Scientist: A tryptophan sits in a loop at the binding site of our target, an Lrp/AsnC family transcriptional regulator from an unclassified Stenotrophomonas.

The target is: MSLVMVLEIESGVTLDNVAQTLRTLEATIDRNRFIRGGLLPGSKCGFGLKVHPVSVPVRTRHVHVEWEVGLTMTFHFRAAYMLDSLTDIYALIELFAEQHRHRFVLSFQYERVYAVRDEAGLDLVWKIS

The starting binder, a nanobody numbered sequentially along its chain, is: EVQLVESGGGLVQPGGSLRLSCAASGRNFNFATMAWYRQAPGKGRELVAGIYFSGRAKYADSVKGRFTISRDNAKNTLYLQMNSLRPEDTAVYYCAASKKVRTGGGSWLIENMDYWGQGTLVTVSS

Backbone model:
Amino acid sequence: MSLVMVLEIESGVTLDNVAQTLRTLEATIDRNRFIRGGLLPGSKCGFGLKVHPVSVPVRTRHVHVEWEVGLTMTFHFRAAYMLDSLTDIYALIELFAEQHRHRFVLSFQYERVYAVRDEAGLDLVWKIS
Amino acid sequence: EVQLVESGGGLVQPGGSLRLSCAASGRNFNFATMAWYRQAPGKGRELVAGIYFSGRAKYADSVKGRFTISRDNAKNTLYLQMNSLRPEDTAVYYCAASKKVRTGGGSWLIENMDYWGQGTLVTVSS
């Protein structure tokens, strides 16, 4: 069974910003065409990237913020590897939050919030279900 | 509700080793930043080491090279391996957890711990 996590990042973020974090993690980036995706290092969780040339509202349900999304990452993994995959995804968002100031929301399929970054810091939501 | 229960404290000679454990339980206990703090008699509580869910760790200068923090996310257990123990390491050691990580200008791991264990006593004495 395949699962999808979504990271919505505030407009103003660039592919270079995300690439910096990915390089620090030693992620494998697919360079055949454009920086569009790759694999996270531990779990080999697959990820994709989509830049929004025109920013869009945050799609995650029940998240009401004034900022708009400039870049979306999706993370694809099988349920059997969920803990390892989440470990890698959290390494990414923890490091991104250290390296850059952009706000973001991490969710399960835009439905359940897992983490929120605002100006005060990174909130790792304890109640996931 | 989250519960944190420390174990592994005891009496040890200088130069010796101990391994502390902290069992975390409770509904929806995931993704927390965790840390070990200690409090010596007559002193304030101080950070010893902290660790993110991802396994990235940070240490107080006084313990770098001697102590190793680790976590097993499958078991929701936090560990502190203490080597080359000194009399000044004598303290009650506390397991702590937080759902928030401060970014931008402050210590990344150590702020606003939400949950605390009851503590385990470590005595380093001849």
């Amino acid at each position: 069974m395949s699962l999808v996590m979504v990271l919505e990042i505030e407009s103003g973020v660039t592919l270079d910003n995300v690439a910096q974090t990915l390089r620090t993690l030693e992620a494998t980036i697919d360079r055949n065409r454009f920086i569009r995706g790759g694999l996270l290092p531990g779990s080999k969780c697959g990820f994709g990237l989509k830049v929004h040339p025109v920013s869009v509202p945050v799609r995650t349900r029940h998240v009401h913020v004034e900022w708009e999304v400039g870049l979306t990452m999706t993370f694809h993994f099988r349920a059997a590897y969920m803990l390892d995959s989440l470990t890698d995804i959290y390494a990414l968002i923890e490091l991104f939050a250290e390296q850059h100031r952009h706000r973001f929301v991490l969710s399960f399929q835009y439905e359940r919030v897992y983490a929120v970054r605002d100006e005060a810091g990174l909130d790792l939501v304890w109640k996931i279900s | 509700e989250v519960q944190l229960v420390e174990s592994g404290g005891g009496l040890v000679q200088p130069g010796g080793s101990l391994r502390l454990s902290c069992a975390a339980s409770g509904r929806n206990f995931n993704f927390a930043t965790m840390a070990w703090y200690r409090q010596a008699p007559g002193k304030g509580r101080e950070l010893v080491a902290g660790i993110y869910f991802s396994g990235r760790a940070k240490y107080a200068d006084s313990v770098k090279g001697r102590f190793t923090i680790s976590r097993d996310n499958a078991k929701n257990t936090l560990y502190l391996q203490m080597n080359s123990l000194r009399p000044e390491d004598t303290a009650v050691y506390y397991c702590a957890a937080s759902k928030k990580v401060r970014t931008g200008g402050g210590s990344w791991l150590i702020e606003n711990m939400d949950y605390w264990g009851q503590g385990t006593l470590v005595t380093v004495s001849s």

Colleague: All structures and binding effects here are computed, not measured.

Scientist: The binder's Tyr115, in CDR3, has no stable target contact. How does Y115V change binding?

Colleague: It leaves predicted binding about as is, so the start remains the running best. Valine reaches target Trp126, but binder Lys100 loses target Asp123, perhaps an even trade.

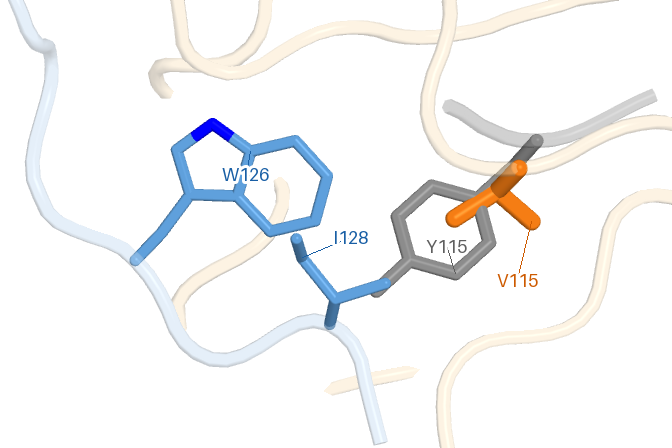
Y115V near target Trp126 and Ile128, with the old side chain gray, the new one orange and target residues blue. Throughout, dashed lines are the polar contacts of just the one model drawn; the text goes by what most predictions agree on, which may be fewer bonds.

Scientist: Arg102 in CDR3 grazes target Ala120. Is R102Y a poorer binder?

Colleague: No, it is predicted to be better and becomes the running best. Tyrosine also only grazes Ala120, so the contacts don't explain the gain.

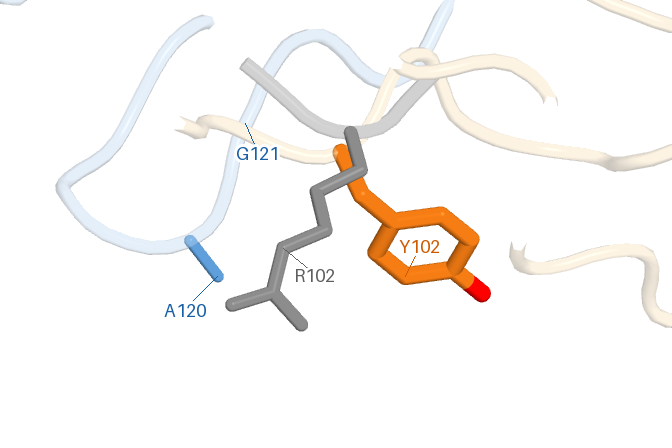
R102Y near target Ala120 and Gly121.

Scientist: In CDR2, Ser54 hydrogen-bonds to target Glu94 and Arg56 forms a salt bridge with target Glu98. CDR3's Lys100 touches target Leu122 and Asp123. Would binding be better or worse after S54T/R56Q/K100E?

Colleague: Far worse, apparently, with no reliable docking predicted. Removing two positive charges and adding a negative one probably suits this acidic surface poorly.

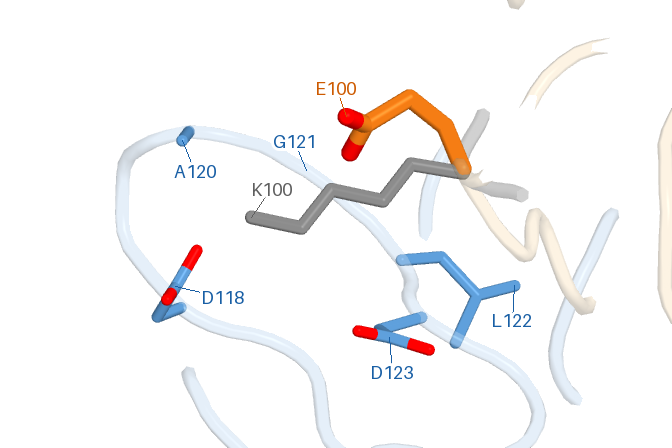
K100E overlaid on the earlier pose, near target Asp118 and Asp123.

Scientist: R56N/T103V changes that arginine and CDR3's Thr103, whose backbone hydrogen-bonds to target Ala120. Does it enhance binding?

Colleague: No, predicted binding falls sharply, and the pose becomes uncertain. Losing the salt bridge is a plausible cause.

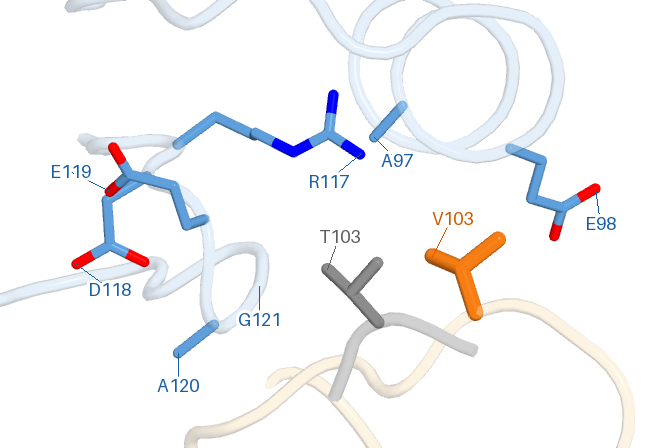
T103V on the earlier pose, near target Arg117 and Ala120.

Scientist: Binder Phe29 has no lasting contact, Tyr52 hydrogen-bonds to target Glu98, and Val101 pairs backbones with target Leu122. What does F29Q/Y52H/V101W do?

Colleague: It severely erodes predicted binding, leaving no dependable complex. Histidine may miss the glutamate, or tryptophan may crowd the target's strand.

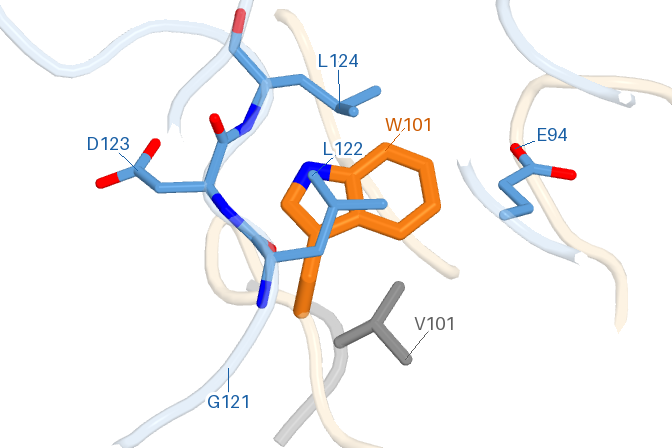
V101W on the earlier pose, near target Leu122 and Leu124.

Scientist: CDR2's Phe53 rests against target Tyr90 and Leu124. Is F53Y a poorer binder?

Colleague: Yes, far poorer in the prediction, with no settled placement. The added hydroxyl may be awkward to accommodate in this particular design, though that is a guess.

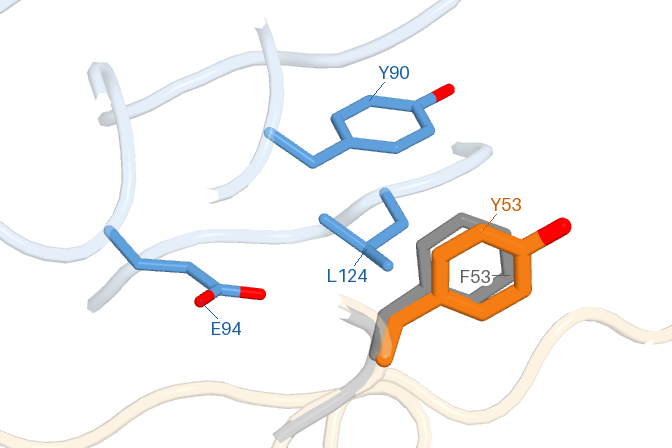
F53Y on the earlier pose, near target Tyr90, Glu94 and Leu124.

Scientist: CDR3's Lys99 skims target Leu122 to Leu124 and Trp126, while Val101 and Thr103 make their backbone bonds. Better or worse after K99R/V101I/T103V?

Colleague: Neither, predicted binding is similar, so the running best stays. Arginine gains a salt bridge to target Asp123 and a backbone bond to Leu124, without evident benefit. Both earlier backbone bonds survive, which may explain the tolerance.

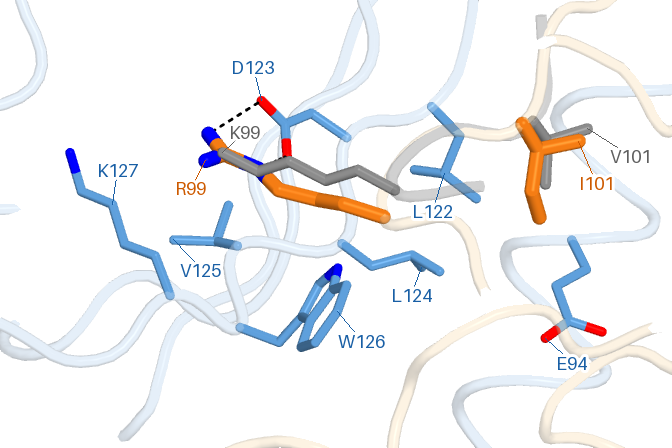
K99R/V101I near target Leu122, Asp123, Leu124 and Trp126.

Scientist: Binder Ser54 also nestles against target Ala91. Does S54K/K99H/K100R, changing it and both lysines along the target's strand, enhance binding?

Colleague: No, it greatly reduces expected binding, and no clear pose emerges. Lysine may be too long for serine's place against the helix.

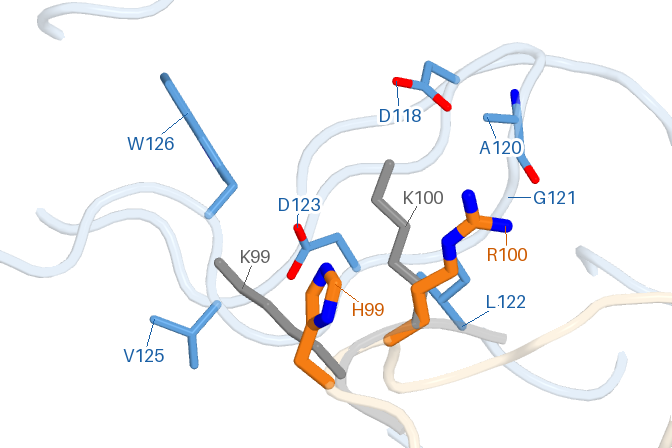
K99H/K100R on the earlier pose, near target Asp123 and Trp126.

Scientist: How about S54W/K99Y, replacing the same helix-facing serine and the lightly engaged lysine?

Colleague: Modelled binding drops steeply, with no trustworthy arrangement. Tryptophan could clash with the helix, though the tyrosine may contribute.

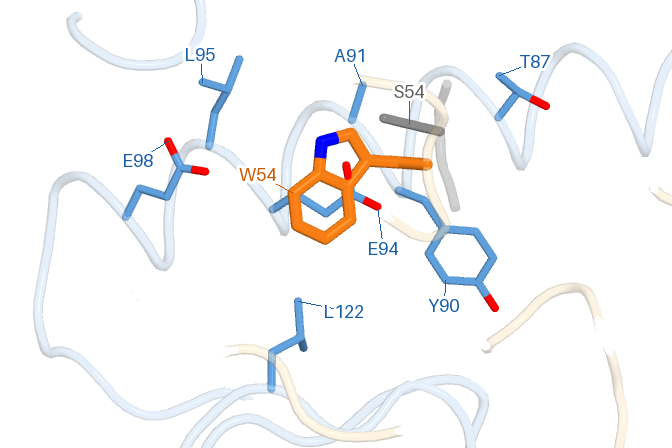
S54W on the earlier pose, near target Tyr90, Ala91 and Glu94.

Scientist: S54E/T103S alters the residues bonded to target Glu94 and Ala120. Is this mutant poorer?

Colleague: Yes, it is predicted to be much poorer and lacks a reliable pose. The new glutamate might repel Glu94.

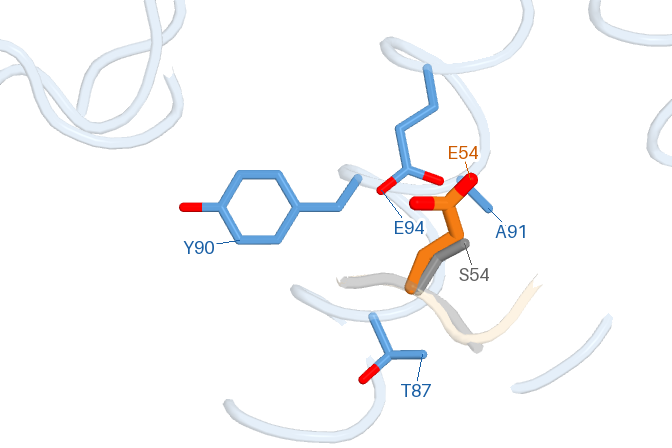
S54E on the earlier pose, near target Ala91 and Glu94.

Scientist: Would binding be better or worse with K100V alone, removing the lysine beside target Leu122 and Asp123?

Colleague: Far worse, by prediction, and the docking is unresolved. This acidic stretch may favor lysine's charge or flexible reach.

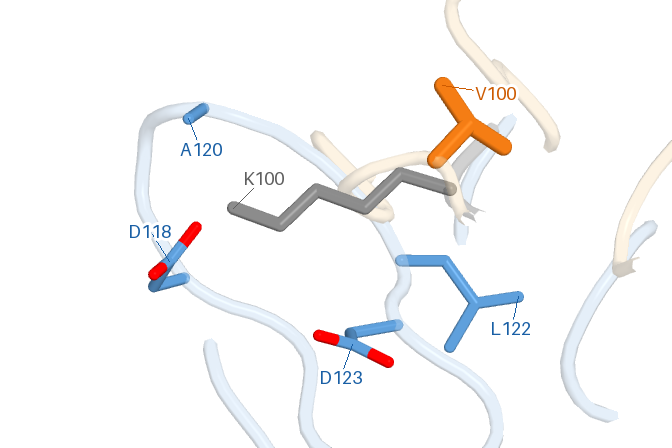
K100V on the earlier pose, near target Asp118 and Asp123.

Scientist: CDR1's Ala32 touches target Leu124, and CDR2's Tyr52 meets target Glu94 and Glu98. Does A32Y/Y52D enhance binding?

Colleague: No, computed binding is much weaker, without a convincing complex. Aspartate would put acid against acid, and tyrosine may overfill alanine's space.

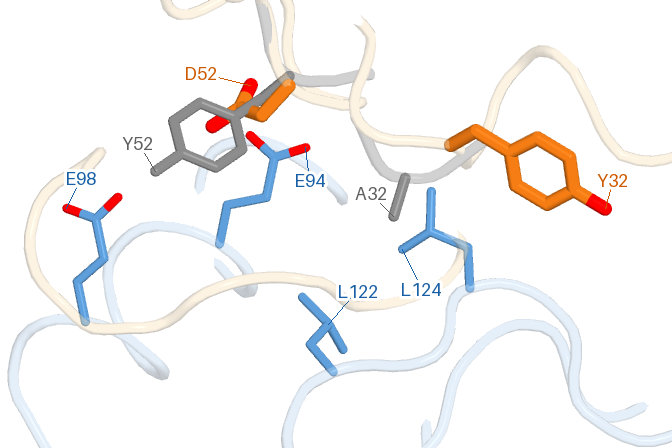
A32Y/Y52D on the earlier pose, near target Glu94, Glu98 and Leu124.

Scientist: How does Y52K/V101Q, at those glutamate contacts and the backbone pairing with target Leu122, change binding?

Colleague: It erodes predicted binding badly, leaving the placement uncertain. Perhaps positive charge cannot replace the ring, or glutamine suits the strand poorly.

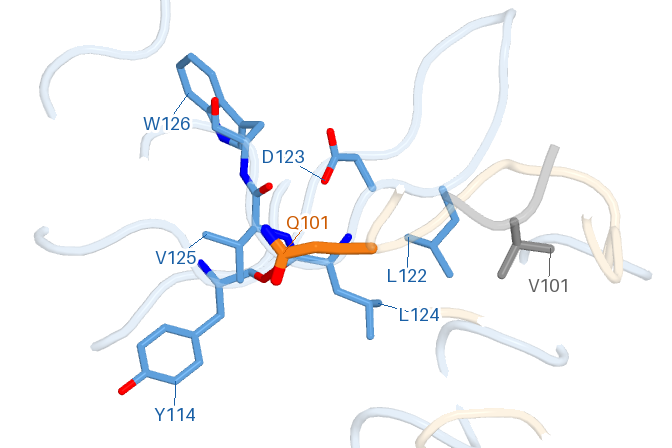
V101Q on the earlier pose, near target Leu122 and Leu124.

Scientist: A32P/I110V changes the alanine against target Leu124 and a CDR3 isoleucine with no stable contact. Is it a poorer binder?

Colleague: No, it is predicted to be better and becomes the running best. Proline keeps the Leu124 contact, binder Asn30 hydrogen-bonds to target Val125's backbone, and binder Tyr52 and Val101 settle against target Glu98. Proline may stiffen CDR1 helpfully, but neither mutation is tested alone.

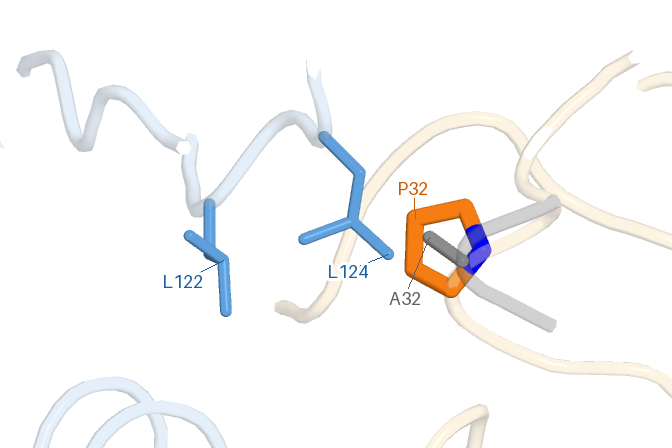
A32P near target Leu122 and Leu124.

Scientist: Binder Phe29 now lies against target Trp126, and Pro32 against target Leu124. Better or worse after F29L/P32R?

Colleague: Much worse, the prediction suggests, with no secure pose. A long, charged arginine may fit poorly beside Leu124, and the aromatic contact goes too.

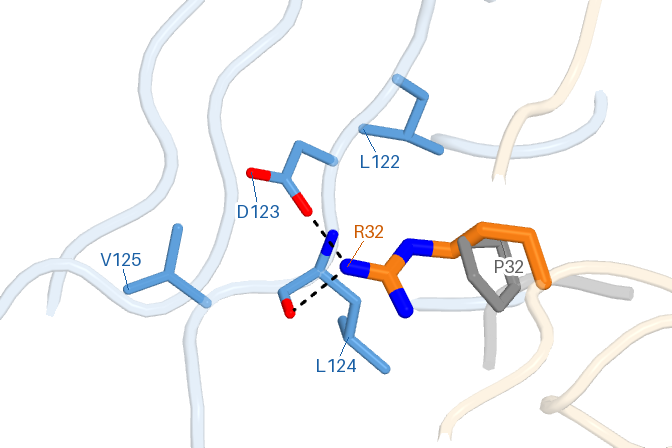
P32R near target Leu122, Asp123 and Leu124.

Scientist: Binder Asn28 brushes target Trp126 and Lys127. Does N28H/F29N/S54Q, which also replaces that phenylalanine and the serine bonded to target Glu94, enhance binding?

Colleague: No, expected binding falls heavily, and the pose is undetermined. Every larger replacement for Ser54 so far fares badly, though always alongside other mutations.

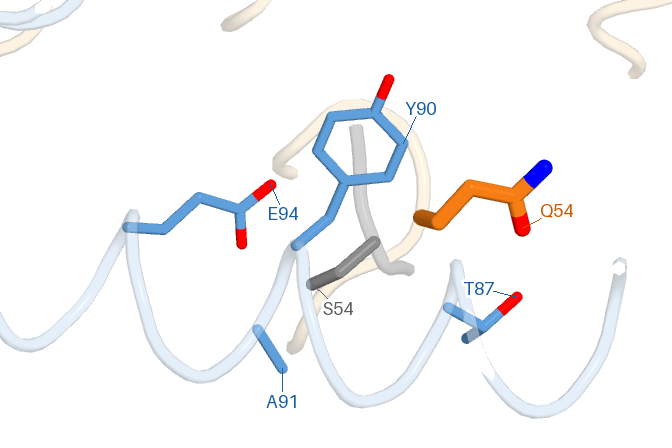
S54Q on the earlier pose, near target Ala91 and Glu94.

Scientist: Binder Arg56 now forms salt bridges with target Glu94 and Glu98 and touches Ala91 and Leu95. What does R56H do?

Colleague: It strongly erodes predicted binding. Histidine keeps only Ala91, and CDR1 loses contacts with target Val125 and Trp126. Shorter and mostly neutral, it probably cannot span the glutamates.

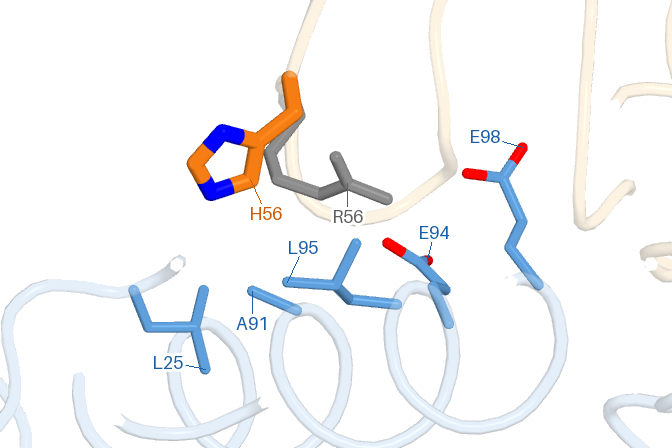
R56H near target Ala91, Glu94, Leu95 and Glu98.

Scientist: Binder Phe53 still meets target Tyr90 and Leu124, while Ala57 in CDR2 and Leu109 in CDR3 have no lasting contacts. Is F53Y/A57T/L109N a poorer binder?

Colleague: No, it is predicted to be better and becomes the running best. Tyrosine keeps phenylalanine's contacts. Binder Thr103 gains a hydrogen bond to target Arg117, and binder Asn30 trades target Val125 for Trp126, which binder Phe29 releases. Since F53Y alone fares badly in the earlier design, its companions or the inherited A32P/I110V may help accommodate it.

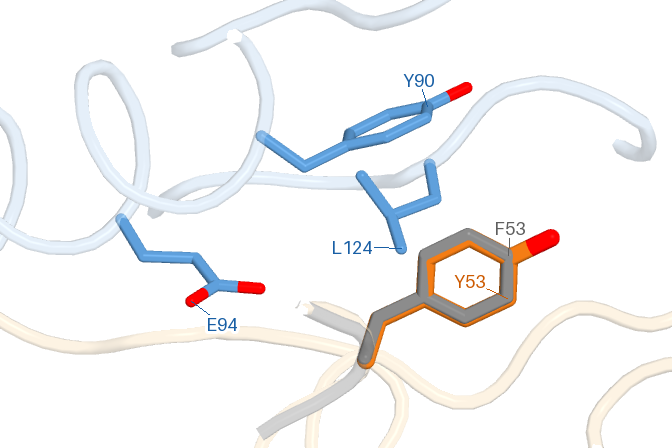
F53Y near target Tyr90, Glu94 and Leu124.

Scientist: Which design is best overall?

Colleague: That one, carrying A32P/F53Y/A57T/R102Y/L109N/I110V. It is predicted to bind far better than the start, with a confidently modelled interface.

Its sequence is: EVQLVESGGGLVQPGGSLRLSCAASGRNFNFPTMAWYRQAPGKGRELVAGIYYSGRTKYADSVKGRFTISRDNAKNTLYLQMNSLRPEDTAVYYCAASKKVYTGGGSWNVENMDYWGQGTLVTVSS

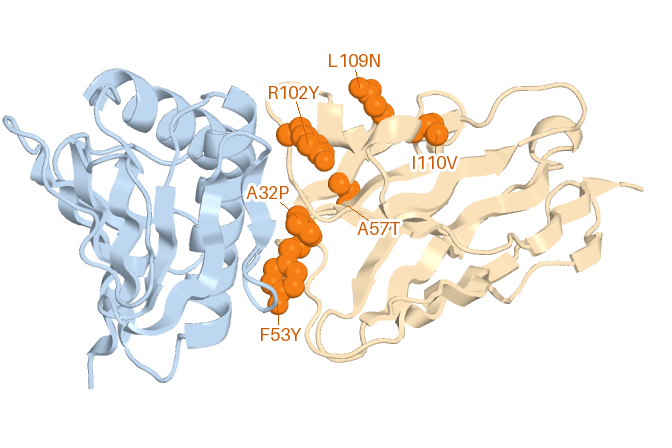
The final complex, with the target pale blue, the binder pale orange and side chains that differ from the start as orange spheres.

Scientist: So what does this target want from a binder?

Colleague: At the helix bearing target Glu94 and Glu98, the predictions favor a long, positive Arg56, a small, hydrogen-bonding Ser54 and an aromatic Tyr52, with another ring at binder position 53 against target Tyr90 and Leu124.

Along the target's strands, they favor binder Lys100, which ends up paired with target Asp118, and valine or isoleucine at 101, backbone-bonded to target Leu122. They also prefer tyrosine to arginine at binder position 102, and a compact residue at 32 against target Leu124.

They disfavor giving up binder Arg56 or Lys100 and, less certainly because those mutations come in groups, adding bulk at 32 or 54 or facing this acidic surface with more acid.